# Designing a minibinder against P36p

The target is the 6-Cys domain of the Plasmodium falciparum sporozoite surface protein P36p.

Target sequence: VCSNVIQDVISIGNVDICVVNVNSDEAQECILNNEFGKLLLFVCNMNDAFSTTAKTHPENCPSRAFVNQSNPTENSPEVDTYSIYPNLFGTNENRLNDTYSLYSTPYSNMDIDFSCLCYGDKQDKVKHIMRINIKKT

Starting binder sequence: PSLEEKIVAKELKNVKEFIRLLKQSIKRNEAKSSKRSKRRAKILKKILKKFEEKGVERIVKNRLKKLQ

Here is the predicted structure of the unmutated complex.
Amino acid sequence: VCSNVIQDVISIGNVDICVVNVNSDEAQECILNNEFGKLLLFVCNMNDAFSTTAKTHPENCPSRAFVNQSNPTENSPEVDTYSIYPNLFGTNENRLNDTYSLYSTPYSNMDIDFSCLCYGDKQDKVKHIMRINIKKT
Amino acid sequence: PSLEEKIVAKELKNVKEFIRLLKQSIKRNEAKSSKRSKRRAKILKKILKKFEEKGVERIVKNRLKKLQ
């Protein structure tokens, strides 16, 4: 049965935070919704002390991402996000084994859904999802 | 300054304020005895560690590079 475990959202100031634990054997999904003035923070969390860094797919998320796909996989077609939504300001960075993705979406003239996969370095096949829902402002 | 530079400066200010509020949230959750509060504090501390001052400036600068 297709069910991703939806993670809780932690809100601190104008930042919404969602954490995926990449060592989980159940596929997890973080869903953050844009709102004016909000920052969206995803954390692909590694629990292992000396593990390698958590990774995203596409590798250069968010410059390339999945668009309007309910259940993306590594074989899903990627798109250039700036060609579709040039106001998506974001990056990911590796820090202390985790990968952080911080986005700012100051305005949108359309409803749109971006997603990227998040995974660890183990041989497991479990891919987790980081999803941004951008509502028309 | 350019529009992109104004956005980056505002985001830097917002991220610094986030770090201040994050520290307050950690302190509040550590004061509580529930397992949920302890788990939340642990997660928030891990996030704070990665957002140390040098990391905040690097994150904002990387966004500026992607706007070019």
């Amino acid at each position: 049965v297709c069910s991703n475990v939806i993670q809780d959202v932690i809100s601190i100031g104008n930042v919404d935070i969602c954490v995926v634990n990449v060592n989980s054997d159940e596929a997890q999904e973080c869903i953050l919704n844009n709102e004016f003035g909000k920052l969206l923070l995803f954390v692909c969390n590694m629990n292992d002390a000396f593990s390698t860094t958590a990774k995203t797919h596409p590798e250069n998320c968010p410059s390339r991402a999945f668009v309007n796909q309910s259940n993306p996989t590594e074989n899903s077609p990627e798109v250039d996000t700036y060609s579709i939504y040039p106001n998506l300001f974001g990056t990911n960075e590796n820090r202390l084994n985790d990968t952080y993705s911080l986005y700012s979406t100051p305005y949108s003239n359309m409803d749109i859904d971006f997603s990227c996969l998040c995974y660890g370095d183990k041989q497991d096949k479990v891919k987790h999802i980081m999803r941004i829902n951008i509502k028309k402002t | 300054p350019s529009l992109e530079e104004k956005i980056v400066a505002k985001e830097l200010k917002n991220v610094k304020e986030f770090i201040r509020l994050l520290k307050q949230s950690i302190k509040r959750n550590e004061a509580k005895s529930s397992k949920r509060s302890k788990r939340r504090a642990k997660i928030l501390k891990k996030i704070l560690k990665k957002f140390e001052e040098k990391g905040v400036e690097r994150i904002v600068k990387n966004r500026l590079k992607k706007l070019q």

All structures and effects on binding are a model's predictions, presumably reasonable but not measured.

## The face around target Leu41 and Arg95

Problem 1. Could you say whether p.Ile47Leu/p.Ile59Phe favours binding?

Solution. No, it is predicted to be unfavourable, and the start remains the baseline. In a different pose, binder Leu47 keeps target Ile17 but loses Val43. Binder Ile59 rests on target Glu93 and Arg95, whereas phenylalanine only grazes Arg95. Either loss may matter.

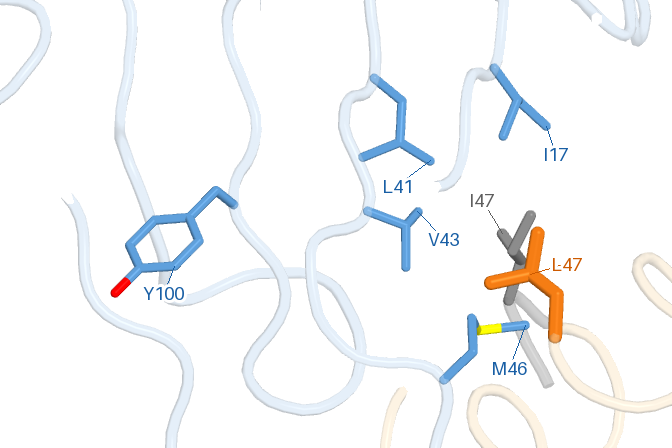
p.Ile47Leu, old side chain gray and new orange, with target Ile17, Leu41 and Val43 in blue. These views use one predicted model apiece and draw its polar contacts as dashes; a bond that most other predictions lack is treated as absent in the text.

Problem 2. True or false: p.Lys50Ile/p.Asn62Arg binds less well than the baseline.

Solution. False; predicted binding is similar, and neither mutation stays. Binder position 50 gives up backbone hydrogen bonds and a salt bridge to target Asp98, retaining packing against target Leu96 and Tyr100. Binder position 62 loses its hydrogen bond to target Glu93.

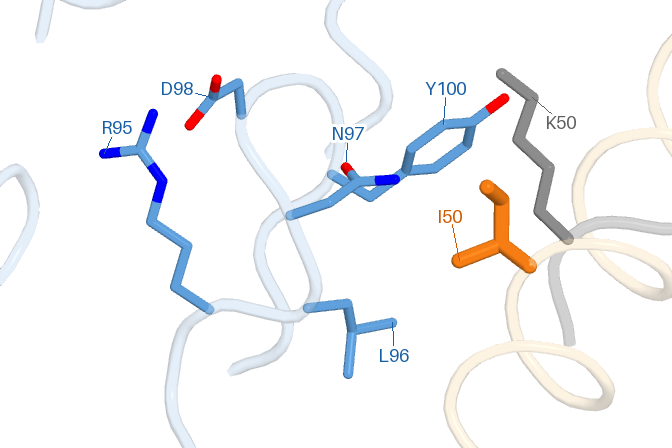
p.Lys50Ile beside target Leu96, Asp98 and Tyr100.

Problem 3. Is binding enhanced by p.Phe51Lys/p.Arg63Ala?

Solution. No, predicted binding is greatly diminished, so the baseline stands. Originally, binder Phe51 touches target Leu41, and binder Arg63 packs against target Phe89 and Thr91 and hydrogen-bonds to the former's backbone. Both may be supports, but the variant cannot be placed reliably, leaving its contacts unknown.

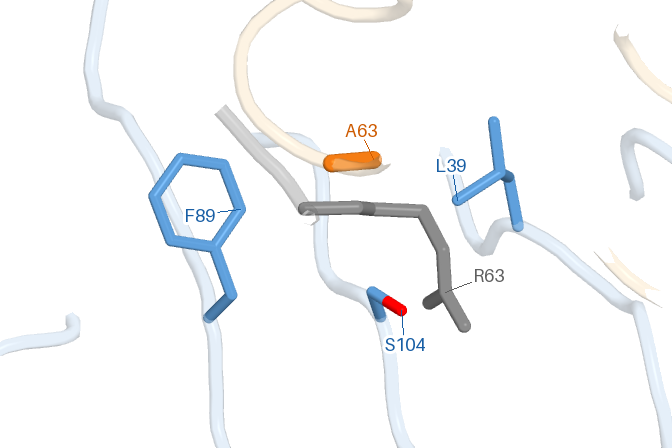
p.Arg63Ala near target Leu39, Phe89 and Ser104, with the old binder overlaid on the new pose.

Problem 4. Will the target be bound less tightly after p.Lys6Arg/p.Lys10Ala/p.Ile59Arg?

Solution. No, slightly more tightly in the model, making this the baseline. Binder positions 6 and 10 lack steady contacts before and after, while binder Arg59 merely brushes target Glu93, where isoleucine packs. The pose shifts, and the contacts do not explain the gain.

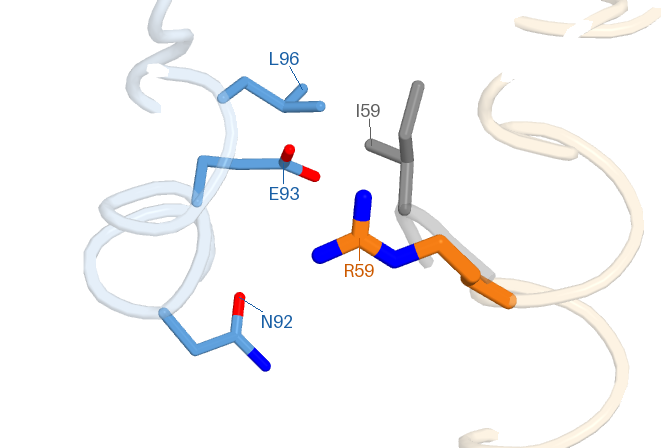
p.Ile59Arg near target Asn92, Glu93 and Leu96, with the old binder overlaid on the new pose.

## Target Ile12, Pro106 and Leu96

Problem 5. Does p.Glu11Ile/p.Ser25Tyr improve complementarity?

Solution. No, predicted binding worsens sharply, and both are dropped. Binder position 11 trades a hydrogen bond with target Tyr103 for packing against Leu39, Phe89 and Ser104. Binder Tyr25 settles onto target Ile12, which binder Leu44 leaves. The added packing may not repay those losses.

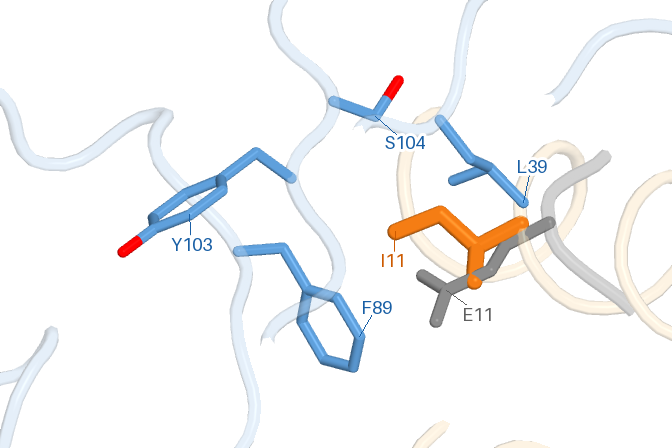
p.Glu11Ile among target Leu39, Phe89, Tyr103 and Ser104.

Problem 6. Is p.Ile7Gln/p.Leu44Phe harmful or helpful?

Solution. Helpful, by prediction, and both join the baseline. Binder Gln7 keeps target Pro106 but loses Phe89. Binder Phe44 covers target Ile10 and Ile12, where leucine reaches only Ile12. A broad ring plausibly suits this hydrophobic patch, though neither mutation is tested alone.

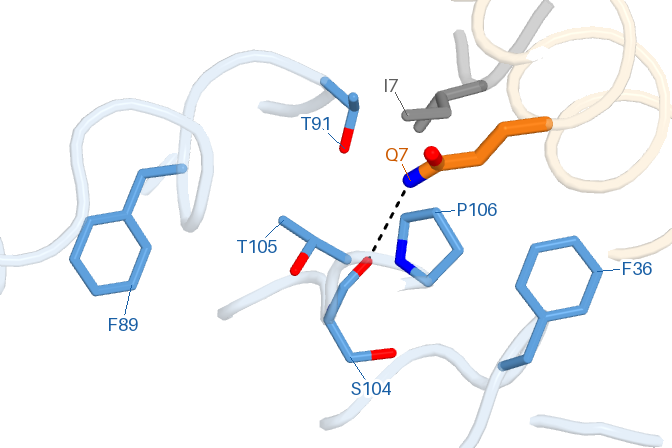
p.Ile7Gln near target Phe36, Phe89 and Pro106.

Problem 7. Would you call p.Ala31Lys/p.Ser37Ala/p.Lys50Ala favourable?

Solution. It is neutral in the model and is not kept. Binder positions 31 and 37 remain without steady contacts. Binder Ala50 loses lysine's packing against target Asn97 and skims Leu96 and Thr99. New contacts along the binder's first helix may compensate.

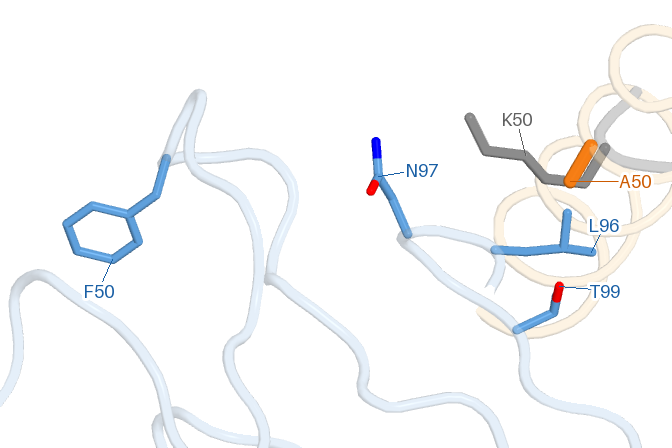
p.Lys50Ala beside target Leu96, Asn97 and Thr99.

Problem 8. True or false: with p.Gln7Tyr/p.Lys54Asn, binding falls below the baseline.

Solution. False; computed binding is about equal, and the baseline stands. Binder Tyr7 keeps target Pro106, adds packing against Phe36, Gly37 and Thr105, and hydrogen-bonds to Glu35 and Thr105. Binder position 54 moves from target Leu96 to Asn94. Extra contacts need not improve a design.

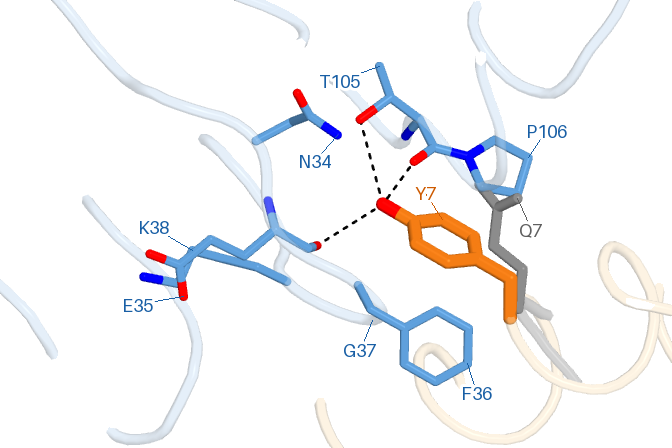
p.Gln7Tyr near target Phe36, Thr105 and Pro106, with the old binder overlaid on the new pose.

Problem 9. Does p.Gln7Tyr/p.Lys42Tyr/p.Phe44Ile enhance binding?

Solution. No, predicted binding is much diminished, and all are discarded. Binder Tyr7 now meets target Asn87 and Phe89 instead of Pro106, binder Tyr42 engages target Asp48 and Phe50, and binder Ile44 loses target Ile10. Binder Asn14 also loses its hydrogen bonds as the pose shifts. Removing the ring at 44 may contribute, but this step cannot isolate it.

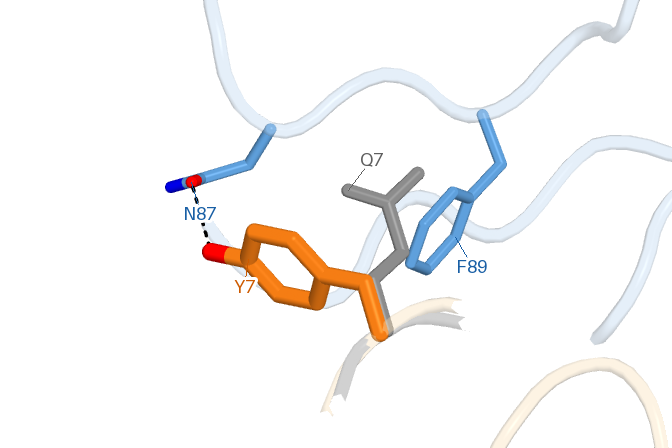
p.Gln7Tyr near target Asn87 and Phe89, with the old binder overlaid on the new pose.

Problem 10. Will p.Lys50Ile alone loosen binding?

Solution. No, it is predicted to tighten binding and is retained. Binder position 50 moves from target Asn97 onto Leu96 and Tyr100. Isoleucine probably suits these hydrophobic neighbours, offering bulk that alanine lacks. Its neutral showing in step 2 involves a second mutation and an earlier baseline, where lysine has a salt bridge to lose.

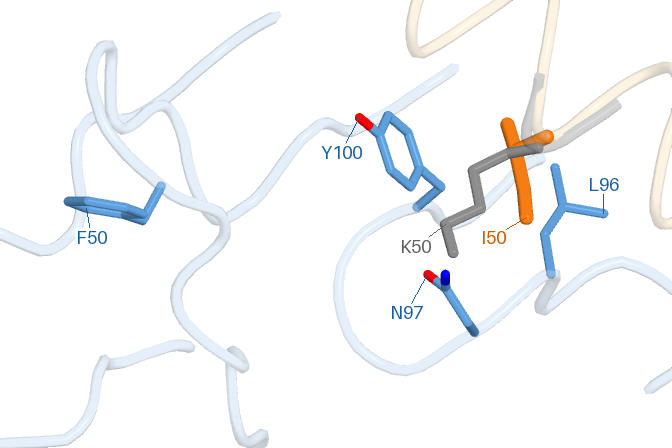
p.Lys50Ile beside target Leu96, Asn97 and Tyr100.

## The surface around target Leu39 and Phe36

Problem 11. Does p.Ile43Leu/p.Val60Trp improve the fit at the interface?

Solution. Yes, modelled binding improves slightly, and both carry forward. Neither position has a steady contact beforehand. Now binder Leu43 meets target Val19 and Val43, while binder Trp60 spans target Leu39, Phe89 and Leu102. Either could help by covering nonpolar strand surface.

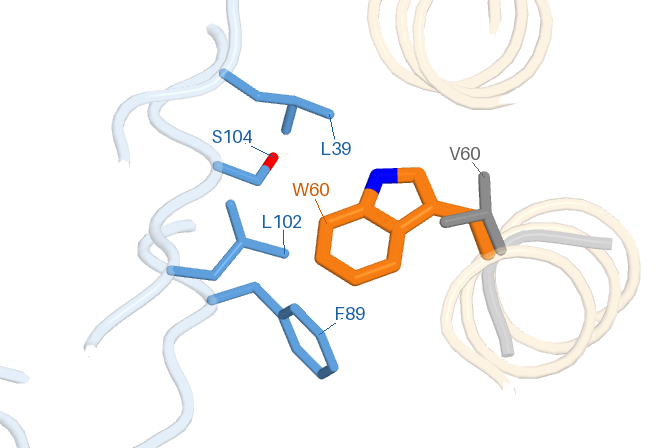
p.Val60Trp among target Leu39, Phe89 and Leu102.

Problem 12. Does p.Ala10Lys/p.Ser37Ala/p.Ala41Leu help or harm?

Solution. Neither, the prediction suggests, so the baseline holds. The longer binder Lys10 keeps target Phe36 and adds Gly37. Binder positions 37 and 41 still have no steady partner.

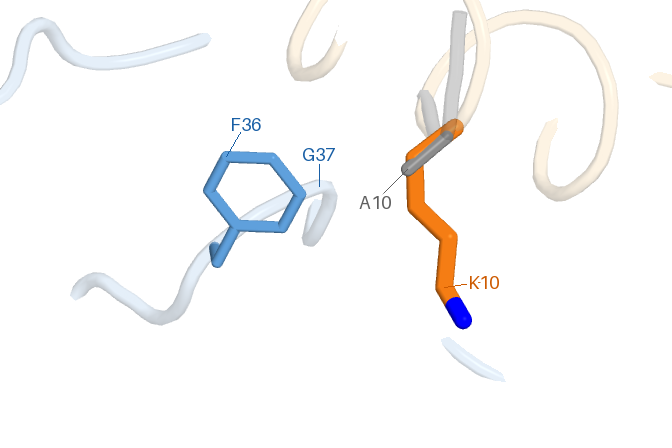
p.Ala10Lys beside target Phe36 and Gly37.

Problem 13. Could you say whether p.Trp60Tyr is favourable?

Solution. It is predicted to be neutral, and tryptophan stays. Binder Tyr60 keeps target Leu39, loses Phe89 and Leu102, and hydrogen-bonds to Ser104. Its hydroxyl may make up for the smaller ring.

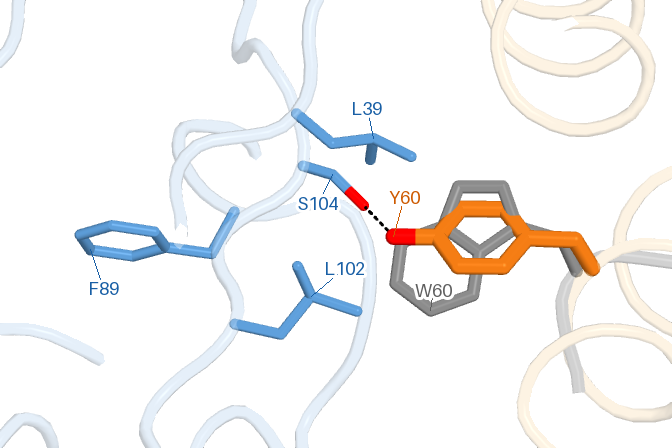
p.Trp60Tyr among target Leu39, Phe89, Leu102 and Ser104.

Problem 14. True or false: p.Glu11Asn/p.Asn14Tyr/p.Val15Phe no longer binds as well as the baseline.

Solution. True, predicted binding weakens, and none is kept. Binder Asn11 preserves the hydrogen bond to target Ser104 but packs less widely. Binder Tyr14 touches target Asn14 and Gly37 without asparagine's hydrogen bonds, and binder Phe15 moves from target Leu39 to Leu102. The lost polar pairing is one possible cause.

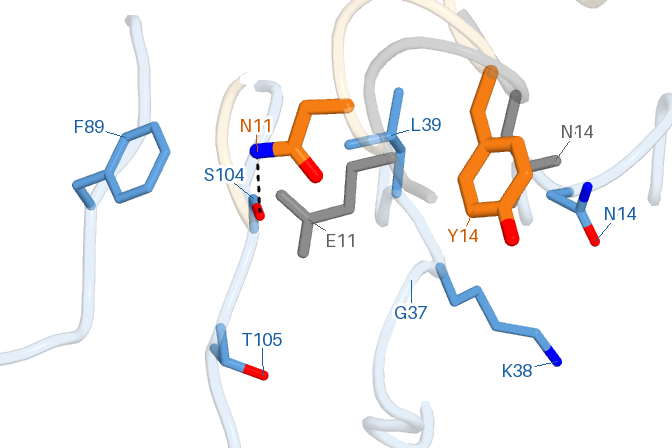
p.Glu11Asn/p.Asn14Tyr near target Asn14, Gly37, Leu39 and Ser104.

Problem 15. Is binding enhanced by p.Ala10Lys/p.Ala31Gly?

Solution. No, computed binding is essentially unaltered, and the baseline remains. Binder Lys10 again adds target Gly37 to its Phe36 contact, while binder position 31 stays without a partner. This loop seems to accept alanine or lysine.

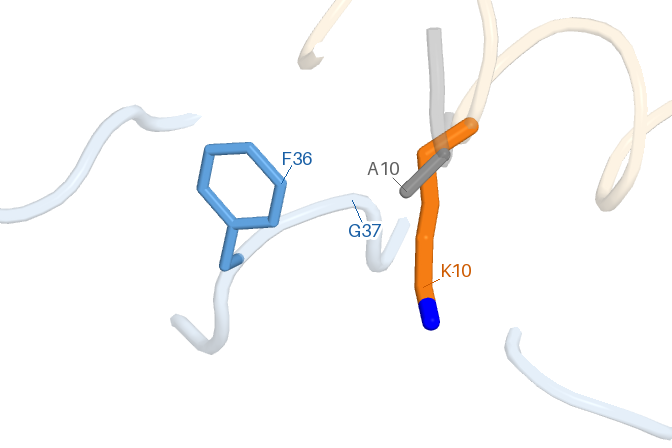
p.Ala10Lys next to target Phe36 and Gly37.

## The whole interface

The best design comes from step 11 and is predicted to bind far better than the start, with a confidently modelled interface. It carries p.Lys6Arg/p.Ile7Gln/p.Lys10Ala/p.Ile43Leu/p.Leu44Phe/p.Lys50Ile/p.Ile59Arg/p.Val60Trp.

Final sequence: PSLEERQVAAELKNVKEFIRLLKQSIKRNEAKSSKRSKRRAKLFKKILKIFEEKGVERRWKNRLKKLQ

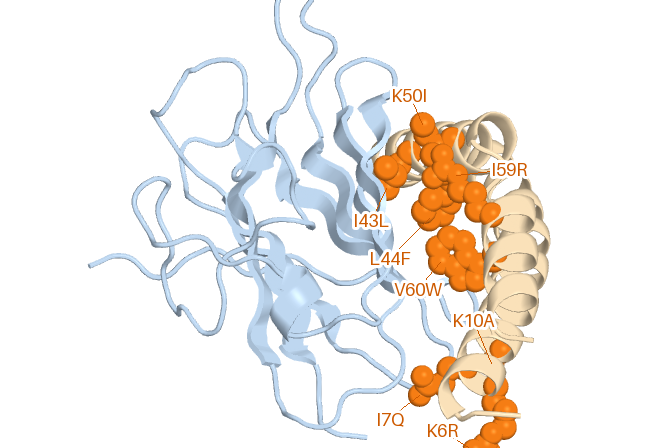
The final complex, target pale blue and binder pale orange, with side chains that differ from the start as orange spheres.

The predictions favour hydrophobic cover for the target's strands. Binder Phe18 and Phe44 gather around target Ile12, binder Leu43 covers target Val19 and Val43, and binder Ile47 covers target Ile17 and Leu41. Binder Ile50, the only gain shown by a lone mutation, ends up against target Glu93, Arg95 and Tyr100. Binder position 60 accepts tryptophan or tyrosine over target Leu39.

Around this core, favoured designs keep polar partners. Binder Glu11 and Arg63 hydrogen-bond to target Ser104, and binder Asn14 to target Asn14 and Gly37. Binder Lys46, Glu53 and Arg59 form salt bridges with target Asp98, Arg95 and Glu93, respectively.

The predictions disfavour variants that put hydrophobic or aromatic residues at binder positions 11 or 14, remove the rings at 44 or 51, swap isoleucine for leucine at 47, or truncate the arginine at 63, although each warning rests on combined mutations.